Interviewer: A phenylalanine marks one end of the site on our target, a bacterial DUF721 domain-containing protein, where an exposed strand runs beside helices. The target sequence is: MPSTLPAVGLYAEQKRLSQATLARWRSWPTTDQQALLTVAQELRLGENHLRDFLDWLEEIVLRDGGSIAAVLQQPAVRRALKLGRSRNDKLKAVKDALRRLRYPEIARLEHELQTCVKALALGPQVRVAFPPAFEGDEVTLEVRVKSAKDLDAVVSRIRQRLTDGTFQRLFELLDEA

The starting design, a minibinder of 74 residues, is: MSLDELAAIFAAHGLRVRRDPRPSVSRGKPSSASVRFVVTPDGTLHLLEYHGRDGESYRLEFEARDRDRARRRR

Modelled complex:
């Protein structure tokens, strides 16, 4: 169950990790080393991704306390690792989960914006996109067009939401960011 | 959908469409057409782009006159 010192060292040899990266990883408590090893093996993390994980996990623990092993047991991280999809999809999902732990105010903002998008009820043909890093005050709507009649109906719906104030909460959230 | 049909729909909503004069280059054929809009905090809807099914593509902007009505009293 717990790996020995050779297991982390064997992984580092297999992935040709730099000595700096290995030394940094091995400076952690043994339980934390093992917790990351399990994740690294599942995601097949190489040097660059491993350095990113080291940075992010140390940042979270420095701010919030606790252990790296505990961070990797957070429900959002566990759910990302259990995705029934490709390794690349799992990797993206784990990175997103760690980003949300690093930036909880951004994660809250994203959740509130998604709630507002649902309230717009613009339909499945409309995708709502926000400014990069939520810096800016414009919202992009991408509309898949099936016909002139469908486009006309979607434009009417968008204009109604602009008139009835449903968009206003969304802009208020962006302004608070 | 043709540019004329698109313009008629937007005109019915009080919007005018201007074609970006950049060269139009036909590329790959998407499975569906799409339109991109931008919404600004003052509630103004702007048309940005149309991508047709036959590979035609237009960059479109509302005329300043349409937006000037909201800005006239600055």

How do they meet?

Designer: The binder's first strand pairs with the target's from Val139 to Val145, ending near that phenylalanine, Phe171. The binder's first helix lies against the target helix carrying Leu151 and Val155. All structures and effects here are a structural model's predictions, plausible but never measured.

Interviewer: Each design is compared with the template, the best so far. Take F37E. Binder Phe37 makes a backbone hydrogen bond with target Leu141 and packs against Val143, Val155 and Ile158. Is the mutant predicted to bind less effectively?

Designer: Yes, far less effectively, and no reliable complex emerges. Burying a charge among those hydrophobic residues is probably too costly. The template stays.

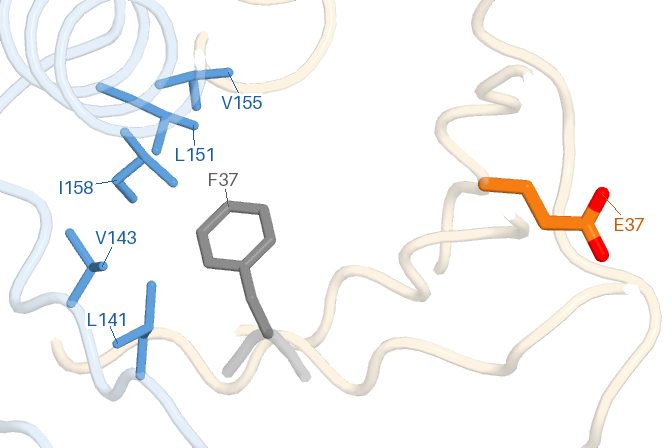
F37E overlaid on the template's pose near Val143, Val155 and Ile158, with the old side chain gray, the new one orange and target residues blue. Dashes in these pictures mark polar contacts in a single prediction; some don't hold up in repeat predictions, and the text doesn't count them.

Interviewer: With F37L replacing that same ring, is predicted binding preserved, improved or reduced?

Designer: Improved, so this becomes the template. Leu37 keeps the backbone bond but loses the ring's packing, and binder Val35 loses target Val145. Binder Arg53 now touches target Lys146 and hydrogen-bonds to its backbone. A smaller hydrophobe may fit more comfortably, though the contacts don't fully explain the gain.

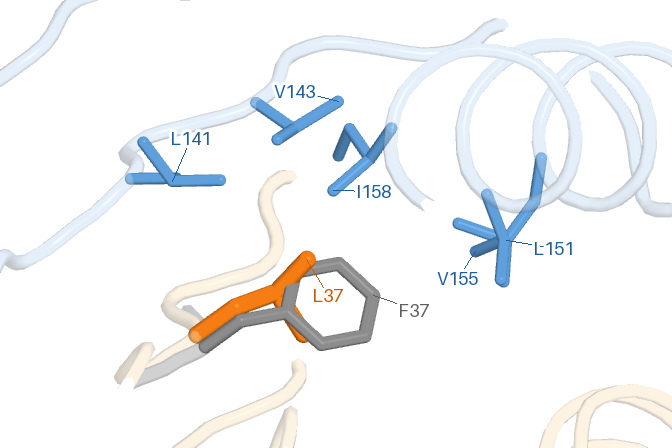
F37L beside target Leu141, Val143, Val155 and Ile158.

Interviewer: Now I9L with L37D. Binder Ile9 touches target Ala148, Leu151 and Asp152, while Leu37 pairs with Leu141. Does the model make this binder stickier?

Designer: No, much less sticky in the model, with no dependable pose. Aspartate probably repeats glutamate's problem, but the mutations aren't separated. Neither is kept.

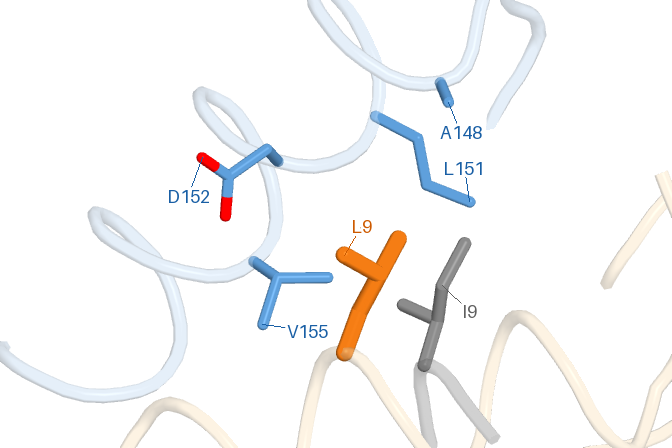
I9L near target Ala148, Leu151 and Asp152.

Interviewer: R36M replaces a binder arginine resting against target Thr140. Should we expect a less effective binder?

Designer: Yes, it's predicted to be less effective, and we drop it. Met36 touches target Glu142 instead, and binder His13 gains a hydrogen bond to the backbone of Asp152. A positive charge may suit this acidic strand: in the starting design, Arg36 forms a salt bridge with Glu142.

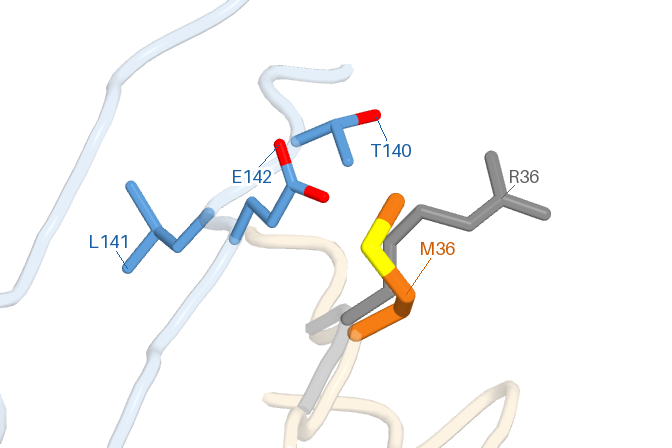
R36M beside target Thr140 and Glu142.

Interviewer: Consider V35Y with V39R. Binder Val35 pairs with target Val143. Val39 pairs with Val139 and contacts Leu141, Phe167 and Phe171. What happens to predicted binding?

Designer: It's greatly reduced, and the model can't place the binder with confidence. Tyrosine could crowd the interface, or arginine could bring charge into an oily pocket. Both are discarded.

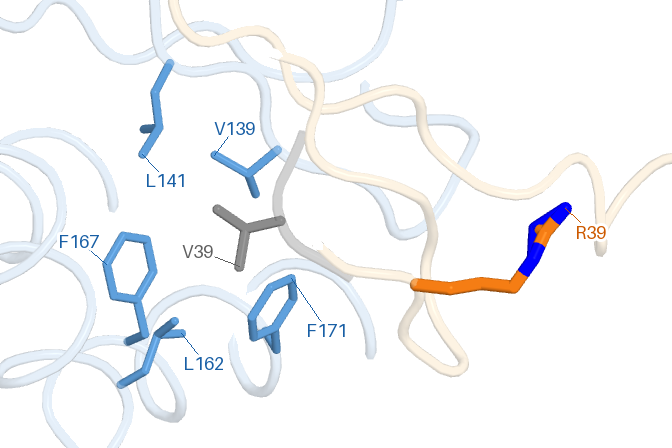
V39R overlaid on the template's pose near target Leu141, Phe167 and Phe171.

Interviewer: And I9E with S32P? Binder Ile9 lies against target Ala148, Leu151 and Asp152, and Ser32 only grazes Arg144, Val145 and Lys146. Stickier, by prediction?

Designer: No, predicted to be far less sticky, so the template holds. Glu9 keeps the same neighbors, putting its negative charge close to Asp152. Pro32 makes no lasting contact, and binder Arg53 loses its packing against Lys146, although Phe10 gains Leu151. Repulsion is plausible, but proline may contribute.

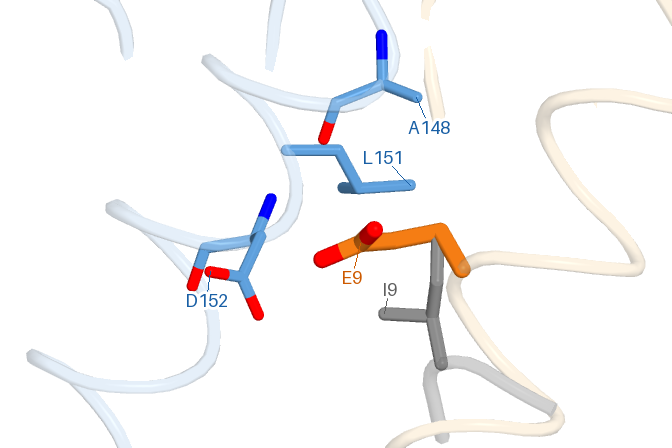
I9E beside target Ala148, Leu151 and Asp152.

Interviewer: Next, L15Y with V39L. Binder Leu15 hardly reaches target Val155, and Val39 sits against Leu141, Phe167 and Phe171. Is computed binding less effective?

Designer: No, it's computed to be more effective, and both mutations enter the template. Tyr15 lies against target Arg159. Leu39 keeps its backbone bond and both phenylalanines, trading Leu141 for Leu162. Binder His46 gains a hydrogen bond to Glu138 and Val35 regains Val145, while Arg53 and Leu45 lose contacts. Either larger side chain could help by covering more surface.

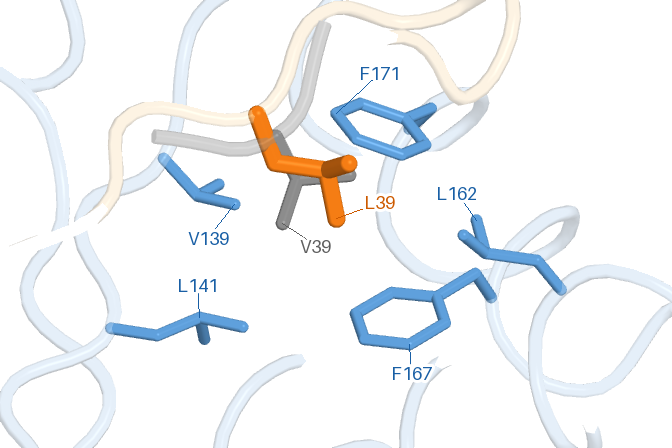
V39L among target Leu141, Leu162, Phe167 and Phe171.

Interviewer: L39A changes that binder leucine, which touches Leu162, Phe167 and Phe171. Is predicted binding preserved, improved or reduced?

Designer: Sharply reduced, with no trustworthy pose. A methyl group probably leaves the pocket underfilled, so Leu39 stays.

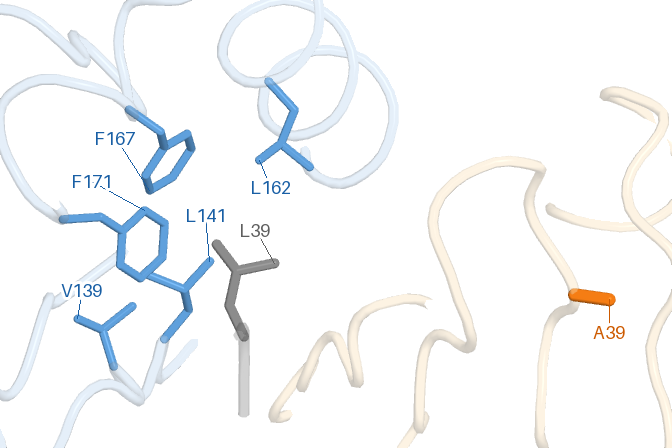
L39A overlaid on the template's pose near target Leu162, Phe167 and Phe171.

Interviewer: What about S32P with L39S? Binder Ser32 now hydrogen-bonds to target Arg144, and Leu39 occupies that pocket. Would you expect a stickier binder?

Designer: No, the prediction is much less sticky, without a settled complex. Serine is small and polar, probably a poor filler, and proline can't donate Ser32's kind of hydrogen bond. Either could matter, and neither carries forward.

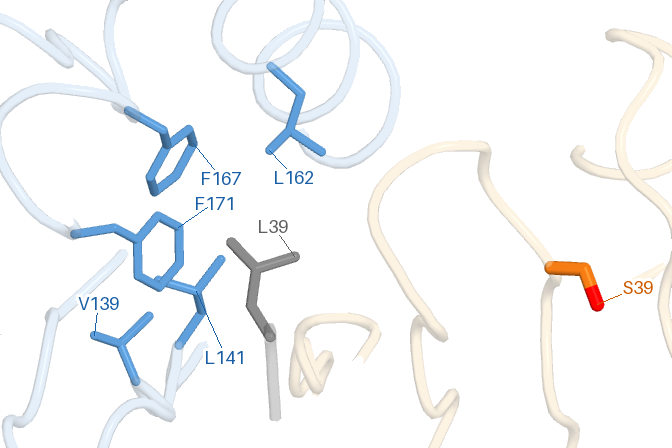
L39S overlaid on the template's pose near target Leu162, Phe167 and Phe171.

Interviewer: F10Y adds a hydroxyl to the binder ring that contacts target Val155. Does the model find it less effective?

Designer: Yes, much less effective in the model. Tyr10 still touches Val155, so the contacts don't explain it. Perhaps the hydroxyl lacks room or a partner. The template keeps Phe10.

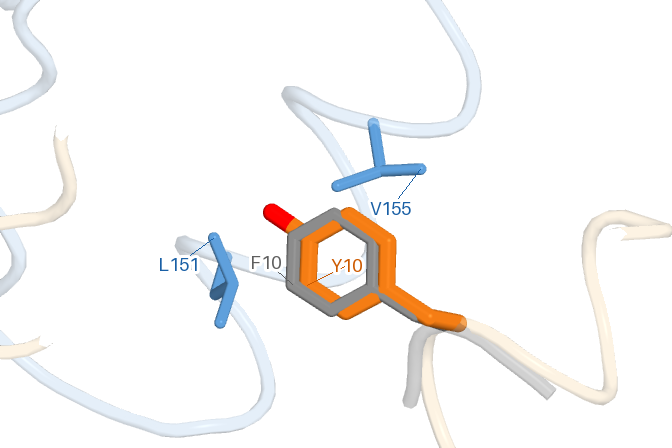
F10Y near target Leu151 and Val155.

Interviewer: Take L6I with F10I. Binder Leu6 just brushes target Leu151, and Phe10 rests on Val155. How does predicted binding respond?

Designer: It falls steeply, and we keep neither. Ile6 packs against Leu151 and binder Met1 gains Val145 and Ser147, but Ile10 scarcely reaches Val155. Binder Val35 loses Leu151, and His46 its bond to Glu138. Removing the ring may loosen the packing, though L6I could share responsibility.

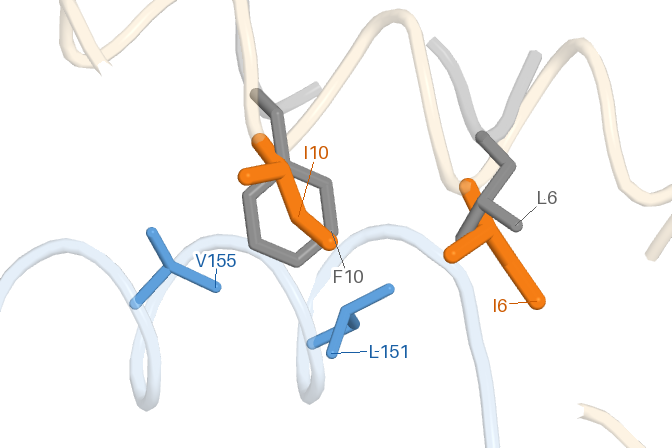
F10I and L6I near target Leu151 and Val155.

Interviewer: Now L37Y with V38M. Binder Leu37 pairs with target Leu141, and Val38 touches Glu138. Is this modelled as stickier?

Designer: No, it's modelled as far less sticky and is set aside. The binder shifts, neither new residue holds a steady contact, and Val35 loses Val145. Phenylalanine fits at 37 in the starting design, so tyrosine's hydroxyl is more suspect than its ring, but methionine isn't cleared.

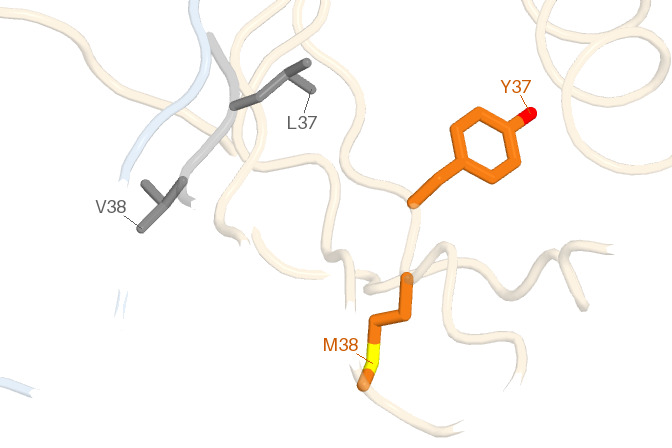
L37Y and V38M with the old binder overlaid on the new pose, and no target residue close enough to draw.

Interviewer: Then I9K with A33V. Binder Ile9 contacts target Ala148, Leu151 and Asp152, and Ala33 pairs with Val145. Is predicted binding less effective?

Designer: Yes, far less effective, with no credible pose, so the template stands. Lysine might complement Asp152 yet suit the hydrophobic neighbors poorly, or valine might crowd the strand pairing.

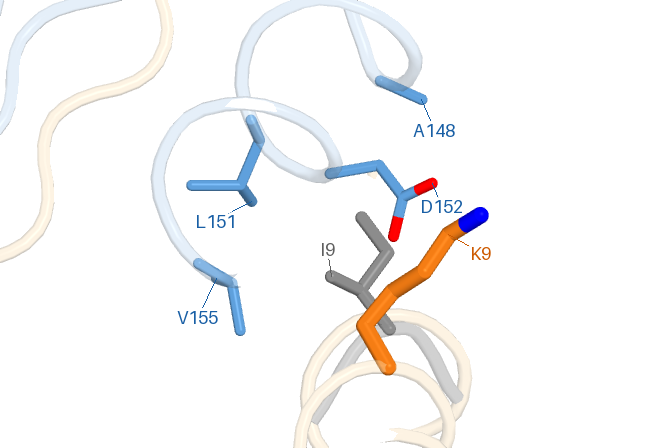
I9K near target Ala148, Leu151 and Asp152.

Interviewer: L37H alone changes the binder leucine paired with Leu141. Is binding expected to be preserved, improved or reduced?

Designer: Greatly reduced, and the predicted placement is unreliable. Histidine is usually neutral, which suggests this spot dislikes polarity even without a full charge. Leu37 remains.

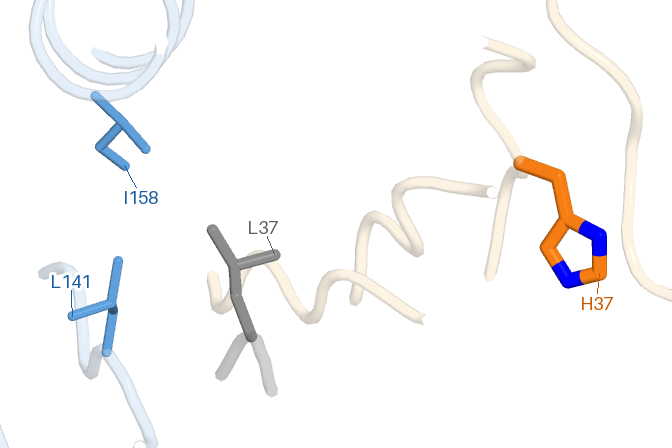
L37H overlaid on the template's pose near target Leu141 and Ile158.

Interviewer: F10V again replaces the binder ring against target Val155. Does it come out stickier in the model?

Designer: No, much less sticky there, with no convincing complex, and Phe10 stays. Valine is probably too short. With the tyrosine result, that suggests a need for both bulk and a nonpolar surface.

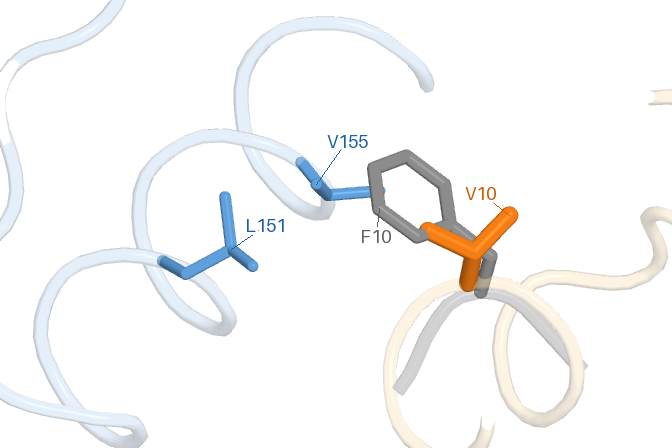
F10V near target Leu151 and Val155.

Interviewer: Consider A33S with P41L. Binder Ala33 pairs with target Val145, and Pro41 touches Asp137 and Phe171. Is this predicted to be less effective?

Designer: No, predicted to be more effective, and it becomes the template. Ser33 keeps its backbone bond and adds packing against Val145. Leu41 keeps proline's contacts, reaches Leu174 and Asp175, and gains a backbone bond to Asp137. Binder Leu39 exchanges both phenylalanines for Leu141, and Thr40 loses Glu138. Unlike proline, leucine has a backbone NH, which may extend the strand pairing, though neither mutation appears alone.

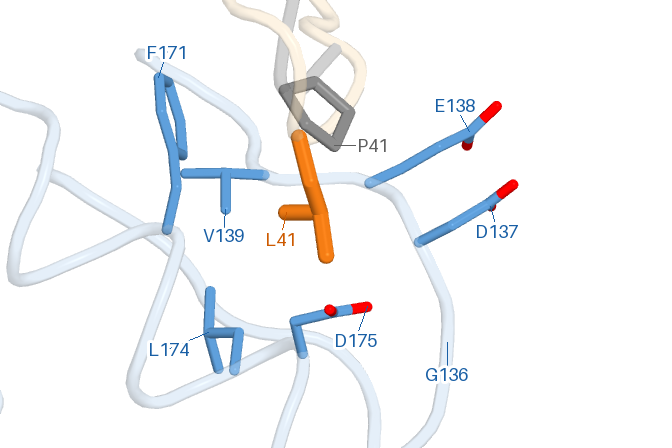
P41L beside target Asp137, Phe171, Leu174 and Asp175.

Interviewer: Which design is best overall?

Designer: That one, carrying L15Y, A33S, F37L, V39L and P41L. Its interface is confidently modelled, and its predicted binding is far better than the starting design's. Its sequence is: MSLDELAAIFAAHGYRVRRDPRPSVSRGKPSSSSVRLVLTLDGTLHLLEYHGRDGESYRLEFEARDRDRARRRR

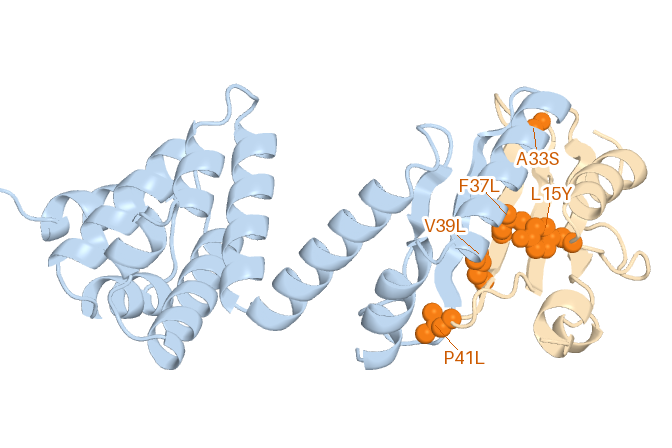
The final complex, with the target pale blue, the binder pale orange and side chains changed from the start shown as orange spheres.

Interviewer: So what does this target want from a binder?

Designer: The predictions favor a strand whose residues 33, 35, 37, 39 and 41 pair with the target's backbone from Val145 to Asp137. They favor leucine at 37 and 39, facing the hydrophobic surface, and arginine at 36 beside the acidic strand. Ser33 and Leu41 are supported only as a pair, as are Tyr15 and Leu39 over the original residues.

On the binder's helix, the best design keeps Ile9 against Leu151, Phe10 against Val155, and His13 hydrogen-bonded to Asp152 and Arg159. The predictions argue against polar or charged residues at 37, a tiny side chain at 39, and tyrosine or valine at 10. Charge at 9 or 39 and proline at 32 also look risky, though each appears only alongside another mutation.